Designing a minibinder against an Exiguobacterium CxxH/CxxC protein

The binder covers a surface made of an acidic helix, the loop after it and neighbouring strands. The target is a CxxH/CxxC protein of the BA_5709 family from Exiguobacterium, and the binder is a helical minibinder of 94 residues. All structures and effects of sequence changes here are computed predictions, not measurements.

Target sequence: MKKRRRFFFKEEKAVEKKVCKEHVEIALDIIVDETGEYPLLEELSTSGQVKCEFCDADATYVVSSKK

Starting binder sequence: NNNNHQPLTPAMRRIIRTLRLLVRAIAAAAGDDDLGEEDLKQYEKALSTLEGADAFRARVYRRWGDKLSPEHAKQLDLIVRVKKDKIEANIRAS

A model of the two together, with the target as the first chain:
Amino acid sequence: MKKRRRFFFKEEKAVEKKVCKEHVEIALDIIVDETGEYPLLEELSTSGQVKCEFCDADATYVVSSKK
Amino acid sequence: NNNNHQPLTPAMRRIIRTLRLLVRAIAAAAGDDDLGEEDLKQYEKALSTLEGADAFRARVYRRWGDKLSPEHAKQLDLIVRVKKDKIEANIRAS
Repeated sequence: MKKRRRFFFKEEKAVEKKVCKEHVEIALDIIVDETGEYPLLEELSTSGQVKCEFCDADATYVVSSKK
Repeated sequence: NNNNHQPLTPAMRRIIRTLRLLVRAIAAAAGDDDLGEEDLKQYEKALSTLEGADAFRARVYRRWGDKLSPEHAKQLDLIVRVKKDKIEANIRAS
């Protein structure tokens, strides 16, 4: 038998991370760990009113597990 | 343990996993069974310079261009852009 505190943190939907170009790579890695597939990478069409999840810089990319 | 090169940093390993998955997905969609570990190593090495990043993109288009879906082409272009932006930032910082 196994007892794990860390069960599932799998989010089947709406896994998005908005990030600056310095932190795109970390975000990609996290999504790969969570889903096992290559993440979708999108460019934000306008520089941001949204800040990077990892710092205070403007977000310029979205990394997601869409589809 | 200095055998003429250094181990990959954690940051370099992160982009390499995404790159490998994307290149494997492209090859699979194209029906290409010849993609090997040596090919993947060459692709990851290329992304260390601006010229190499452009060459990597061109090689993918040359190898699978007729079979490259719009989605895969977009993802390829974006991962190359991400890497080039990082390289440019490093140059400017030095």

At the start, binder helix 1 lies against the target's helix and loop, while helix 4 also reaches its strands. Each mutant is made from, and compared with, the parent sequence, meaning the best design so far. Residues belong to the binder unless marked as the target's.

1. Q: How do R to Q at position 14, L to S at 21 and L to V at 22 change affinity for the target? A: They are predicted to lower it greatly. In the parent sequence, R14 forms a salt bridge with target D29, L21 rests against target V32 and Y38, and L22 also meets target Y38. The mutant cannot be placed reliably on the target. Losing both charge and nonpolar surface from helix 1 is a plausible cause, though no single replacement can be blamed.

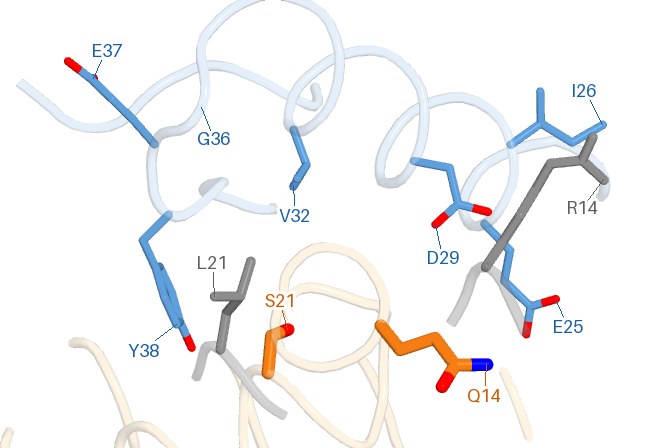
L to S at 21 and R to Q at 14, with old side chains gray, new ones orange, and target E25, I26, D29, V32 and Y38 among the residues in blue. Here and below, any dashes link polar atoms that lie close in one sampled model; the description keeps to bonds found in a majority of the models.

2. Q: Are L to F at position 78, R to V at 81 and K to Y at 86 expected to increase affinity? A: No; a large decrease is expected. On helix 4, L78 originally lies against target L41 and E42, R81 grazes target Y61, and K86 pairs with target E22 and E25. The mutant has no dependable modelled position. Removing positive charges beside an acidic surface may contribute.

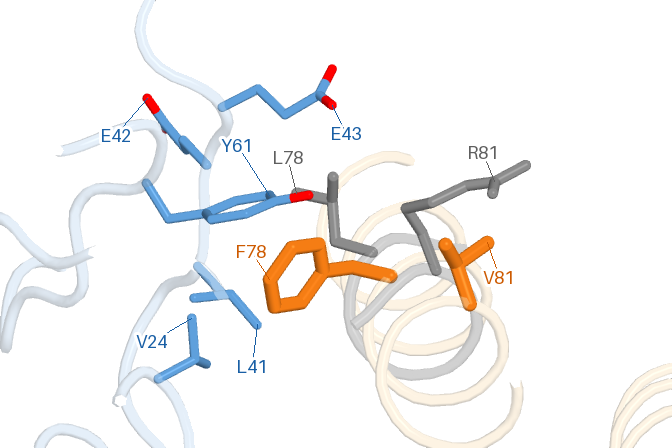
L to F at 78 and R to V at 81, with target V24, L41, E42, E43 and Y61.

3. Q: Is binding lower or higher after G to S at position 36? A: Neither; predicted binding is essentially the same. This binder loop position makes no lasting contact with the target as either glycine or serine, and the replacement is not kept.

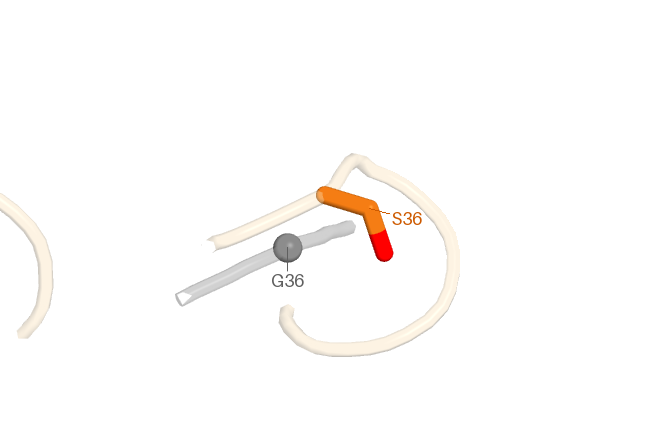
G to S at 36, with no target residue near enough to draw.

4. Q: Should the mutant with R to K at position 14, Q to M at 75 and I to E at 79 be considered a gain-of-binding variant? A: No, it is predicted to lose binding heavily. Beforehand, R14 pairs with target D29, Q75 hydrogen-bonds to the backbone of target L41, and I79 brushes that same leucine. No trustworthy arrangement emerges afterwards. Methionine cannot reproduce glutamine's hydrogen bonding, and glutamate brings charge near a nonpolar side chain, but the individual effects are unresolved.

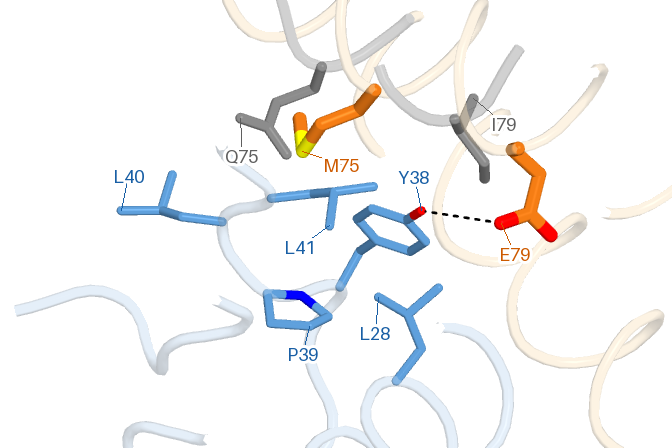
Q to M at 75 and I to E at 79, with target L28, Y38, P39, L40 and L41.

5. Q: How does K to N at position 74 change affinity? A: It probably leaves the computed affinity unchanged. On helix 4, lysine only skims target E42, and asparagine only skims target L41, so little seems to be at stake. The parent sequence stays.

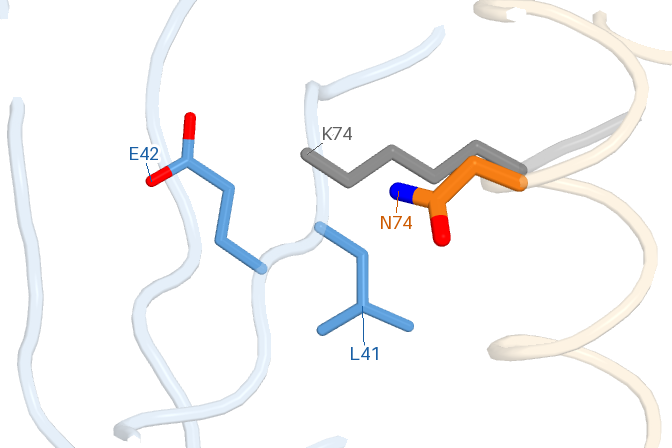
K to N at 74, with target L41 and E42.

6. Q: Is K to R at position 74 expected to increase affinity? A: No; no real change is expected. Arginine keeps the positive charge but finds no steady partner, and elsewhere R14 stops leaning on target E25. Position 74 appears peripheral, and K74 remains.

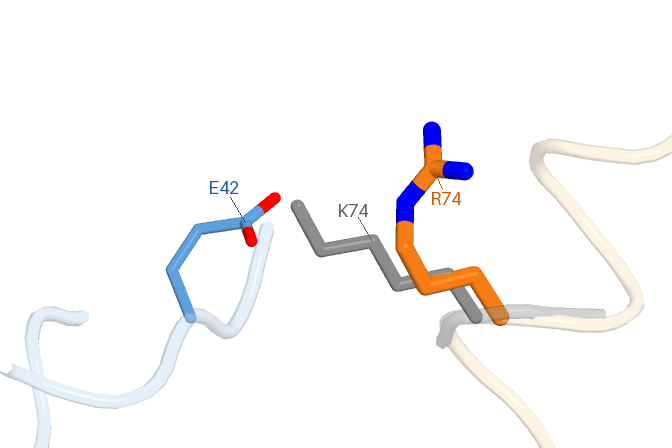
K to R at 74, with target E42.

7. Q: Is binding lower or higher after R to M at position 59? A: Higher, according to the prediction. Neither side chain at this helix 3 position has a persistent contact with the target, so the contacts do not explain the gain. M59 enters the parent sequence.

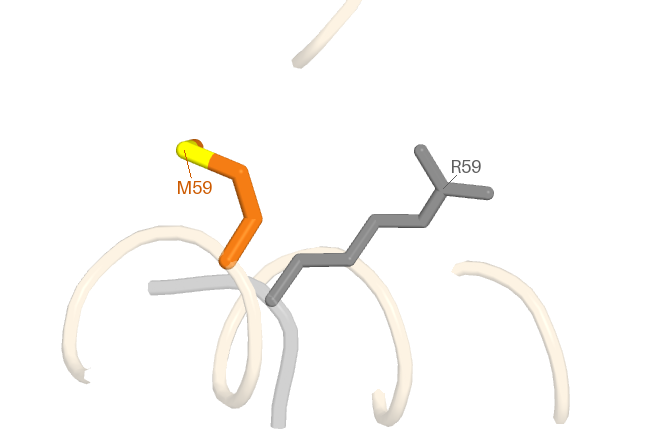
R to M at 59, with no target residue near enough to draw.

8. Q: Should L to E at position 22, E to N at 71 and R to M at 81 be considered a gain-of-binding combination? A: No, it loses a great deal of predicted binding. In the parent sequence, L22 sits against target Y38, E71 has no steady partner, and R81 lightly touches target Y61. The mutant's placement is uncertain. A charge where leucine meets an aromatic ring may be costly, although that replacement is not tested alone.

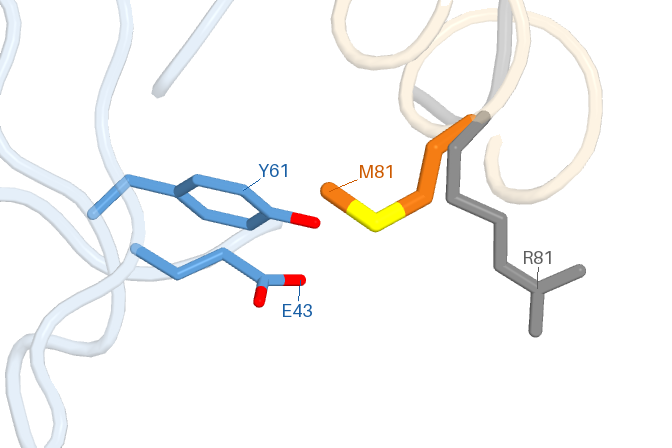
R to M at 81, overlaid on the parent sequence's pose, with target E43 and Y61.

9. Q: How does L to F at position 21 change affinity? A: It is predicted to lower it sharply. L21 on helix 1 nestles among target V32, E37 and Y38, whereas the mutant has no well-defined binding position. Since both side chains are nonpolar, the likely problem is shape: a broad, rigid ring may not fit where leucine does.

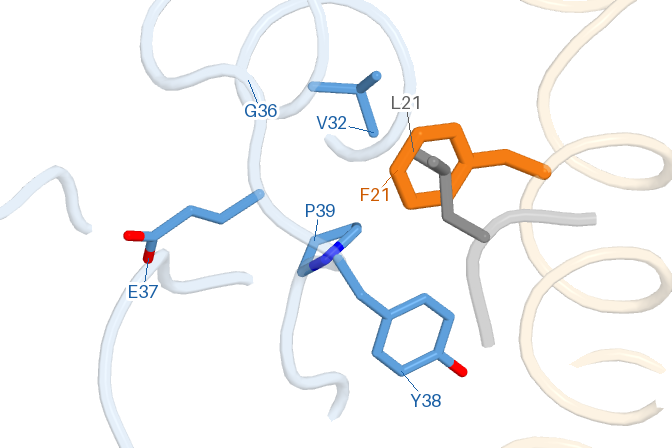
L to F at 21, with target V32, G36, E37, Y38 and P39.

10. Q: Is T to A at position 18 expected to increase affinity? A: Yes, an increase is expected. Threonine on helix 1 contacts target P39, while alanine meets both target L28 and P39, and R17 gains contact with target V32. A smaller side chain without a hydroxyl may let the helix settle closer to this nonpolar patch. A18 is carried forward.

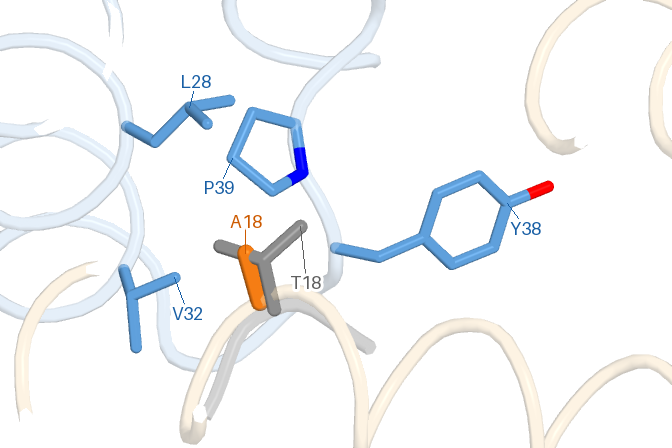
T to A at 18, with target L28, V32, Y38 and P39.

11. Q: Is binding lower or higher after I to M at position 79? A: Neither; modelled binding is about the same. Isoleucine on helix 4 grazes target L41, and the more flexible methionine reaches target P39 as well, but both touches remain faint. I79 stays.

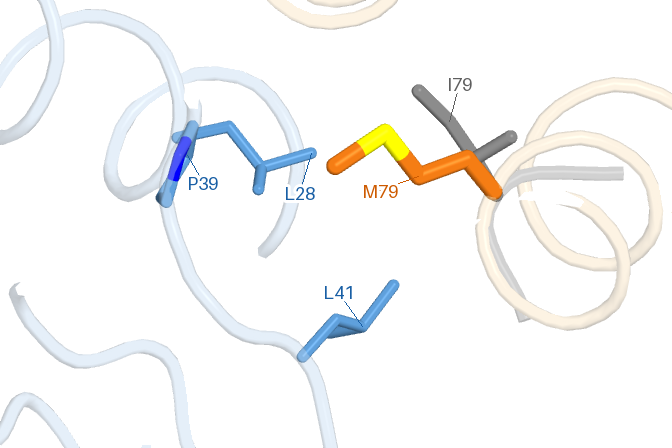
I to M at 79, with target L28, P39 and L41.

12. Q: Should H to N at position 72 be considered a gain-of-binding variant? A: No, it is predicted to lose binding. H72 on helix 4 hydrogen-bonds to target Y38, while asparagine holds no steady contact, perhaps because its reach is shorter. A new contact between L78 and target E42 apparently does not compensate.

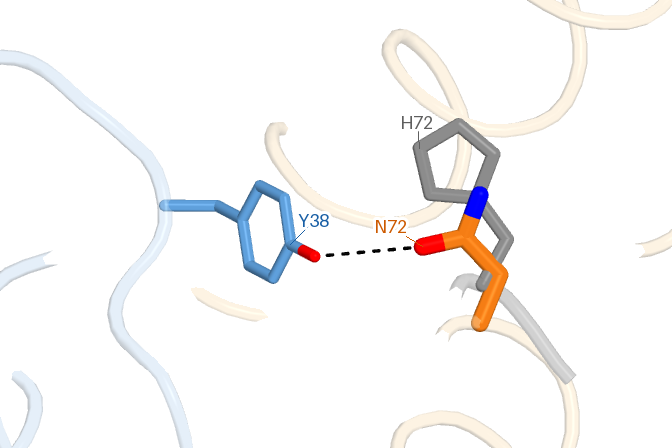
H to N at 72, with target Y38.

13. Q: How does I to D at position 15 change affinity? A: The computed affinity falls steeply. I15 on helix 1 lies against target E25 and L28, whereas aspartate hardly reaches target E25, whose like charge may repel it. L21 also loses target E37, and A25 and H72 lose their hold on target Y38, although Q75 gains contact with it. This suggests that the whole binder shifts.

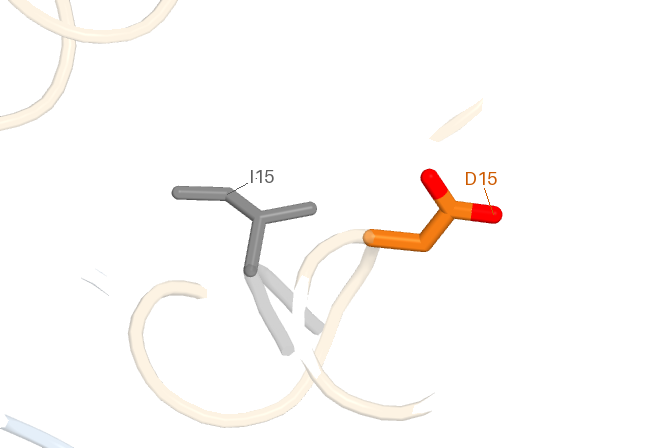
I to D at 15, with the earlier binder overlaid on the new pose and no target residue near enough to draw.

14. Q: Are R to L at position 14, L to K at 22 and L to F at 78 expected to increase affinity? A: No; a large decrease is expected. In the parent sequence, R14 lies along target E25, I26 and D29, L22 meets target Y38, and L78 meets target L41 and E43. The mutant yields no reliable complex. Contacts with the target's helix, loop and strand are all at risk together, so the cause cannot be narrowed down.

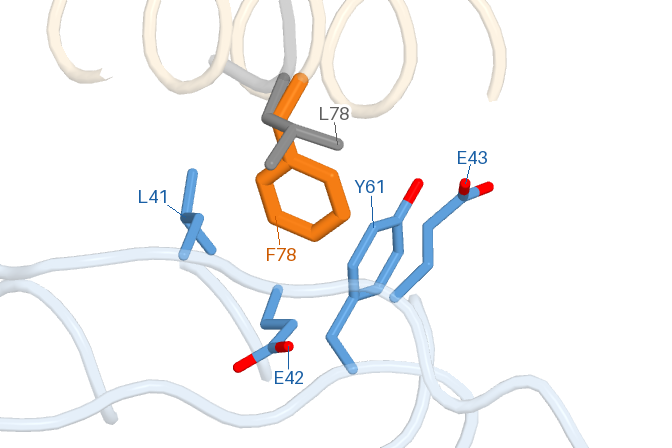
L to F at 78, overlaid on the parent sequence's pose, with target L41, E42, E43 and Y61.

15. Q: Is binding lower or higher after L to F at position 22? A: Lower, in the prediction. Like leucine, phenylalanine contacts target Y38, and A18 and I79 now do too. However, A25 loses that tyrosine, H72 loses its hydrogen bond to it, and A18 leaves target P39. The larger ring seems to rearrange the fit around the target's loop.

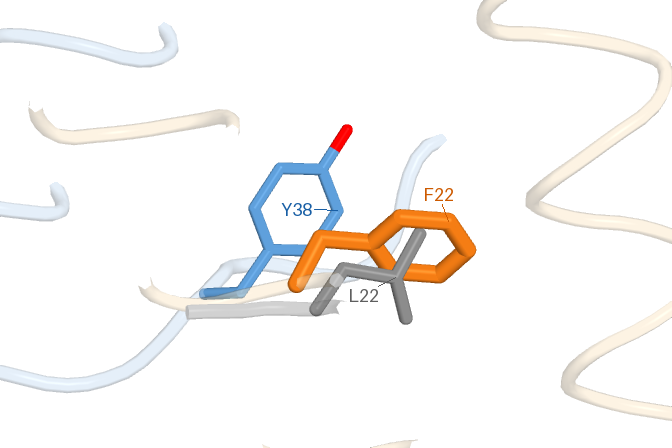
L to F at 22, with target Y38.

16. Q: Should A to L at position 18 be considered a gain-of-binding variant? A: No, a large loss of binding is predicted. Leucine keeps target L28 but trades target P39 for Y38. L21 parts from target E37, and A25 and H72 lose their contacts with target Y38. With alanine ahead of threonine and far ahead of leucine, this site appears to have little room.

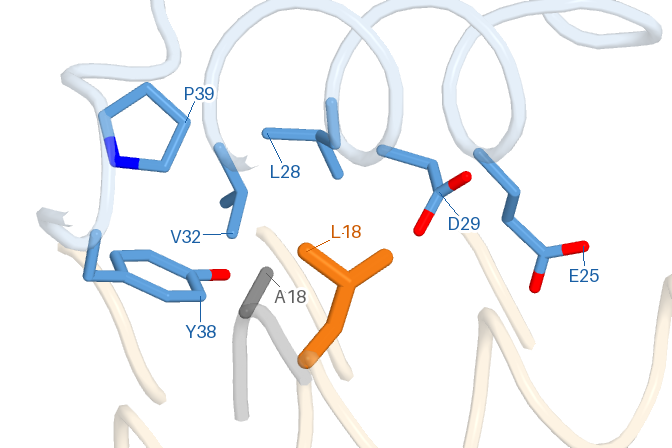
A to L at 18, with target E25, L28, D29, V32, Y38 and P39.

17. Q: How do R to L at position 13, R to L at 24 and K to M at 83 change affinity? A: They are predicted to raise it. On helix 1, R13 only brushes target D29 and R24 has no steady partner, while K83 on helix 4 forms a salt bridge with target E25. None of the new side chains stays in contact with the target, though A11 now rests against target E25. The contacts do not clearly explain the gain, and all three replacements join the parent sequence as a group.

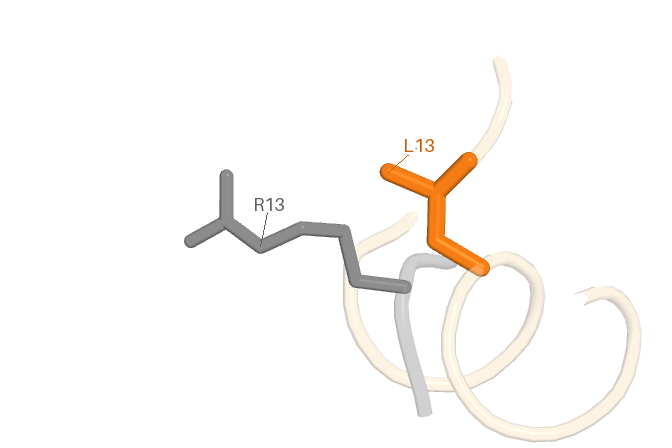
R to L at 13, with no target residue near enough to draw.

18. Q: Are A to H at position 11, R to N at 17 and R to Y at 81 expected to increase affinity? A: No; a decrease is expected. H11 adds a hydrogen bond to target E25, and K86 gains one to the backbone of target E22. But the salt bridges from R17 to target D29 and D33, and from R81 to target E43, give way to faint touches on target V32 and Y61, respectively. The lost charge pairs plausibly outweigh the additions.

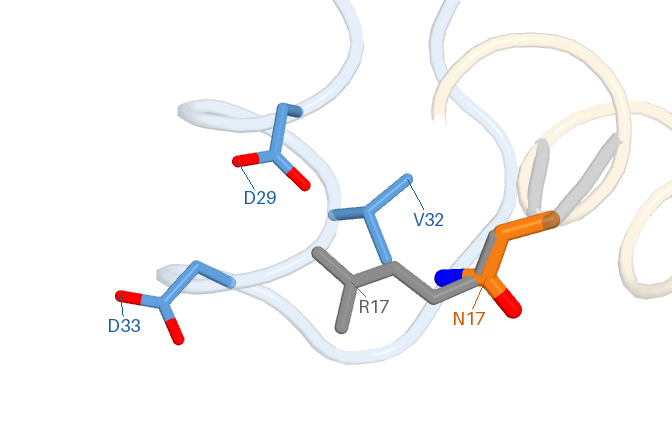
R to N at 17, with target D29, V32 and D33.

19. Q: Is binding lower or higher after L to I at position 78? A: Neither; predicted binding is essentially the same. Isoleucine keeps leucine's contacts with target L41 and E43 and adds target Y61, while A18 gains target L28 and I79 gains target L41. More contacts need not mean a better design, and L78 is retained.

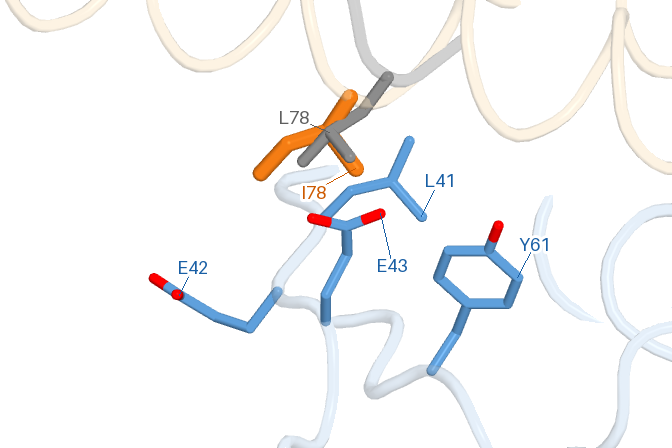
L to I at 78, with target L41, E42, E43 and Y61.

The best design is mutant 17, which is predicted to bind far better than the starting design, with a confidently modelled interface. It carries R to L at 13, T to A at 18, R to L at 24, R to M at 59 and K to M at 83.

Final binder sequence: NNNNHQPLTPAMLRIIRALRLLVLAIAAAAGDDDLGEEDLKQYEKALSTLEGADAFRAMVYRRWGDKLSPEHAKQLDLIVRVMKDKIEANIRAS

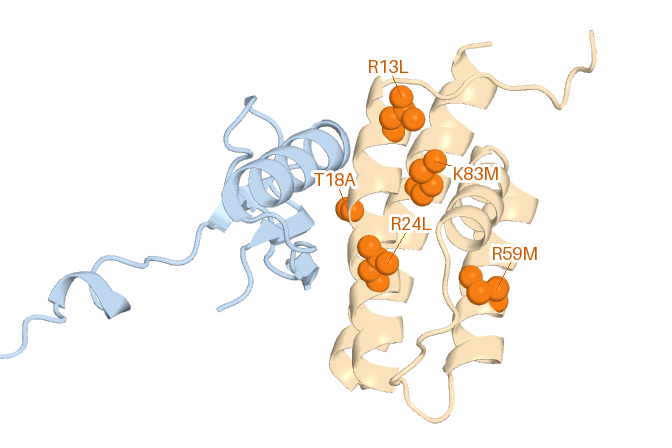
The final complex, with the target pale blue, the binder pale orange and side chains that differ from the start as orange spheres.

On helix 1, the predictions favor arginines at 14 and 17 facing the acidic patch of target D29 and D33, and a nonpolar side chain such as isoleucine at 15. They favor a small alanine at 18 beside target P39, and leucines at 21 and 22 against target Y38. On helix 4, they favor H72 for its hydrogen bond to that tyrosine, Q75 for the backbone of target L41, and leucine or isoleucine at 78, with R81 and K86 pairing with target E43 and E25. The case for the residues at 14, 17, 75, 81 and 86 is less certain, because they change only in combinations.

The predictions also favor leucine or methionine over the basic residues at 59 and, as a group, at 13, 24 and 83, for reasons the contacts leave open. They argue against extra bulk at 18, phenylalanine at 21 or 22, aspartate at 15, and changes that break the hydrogen bond between H72 and target Y38.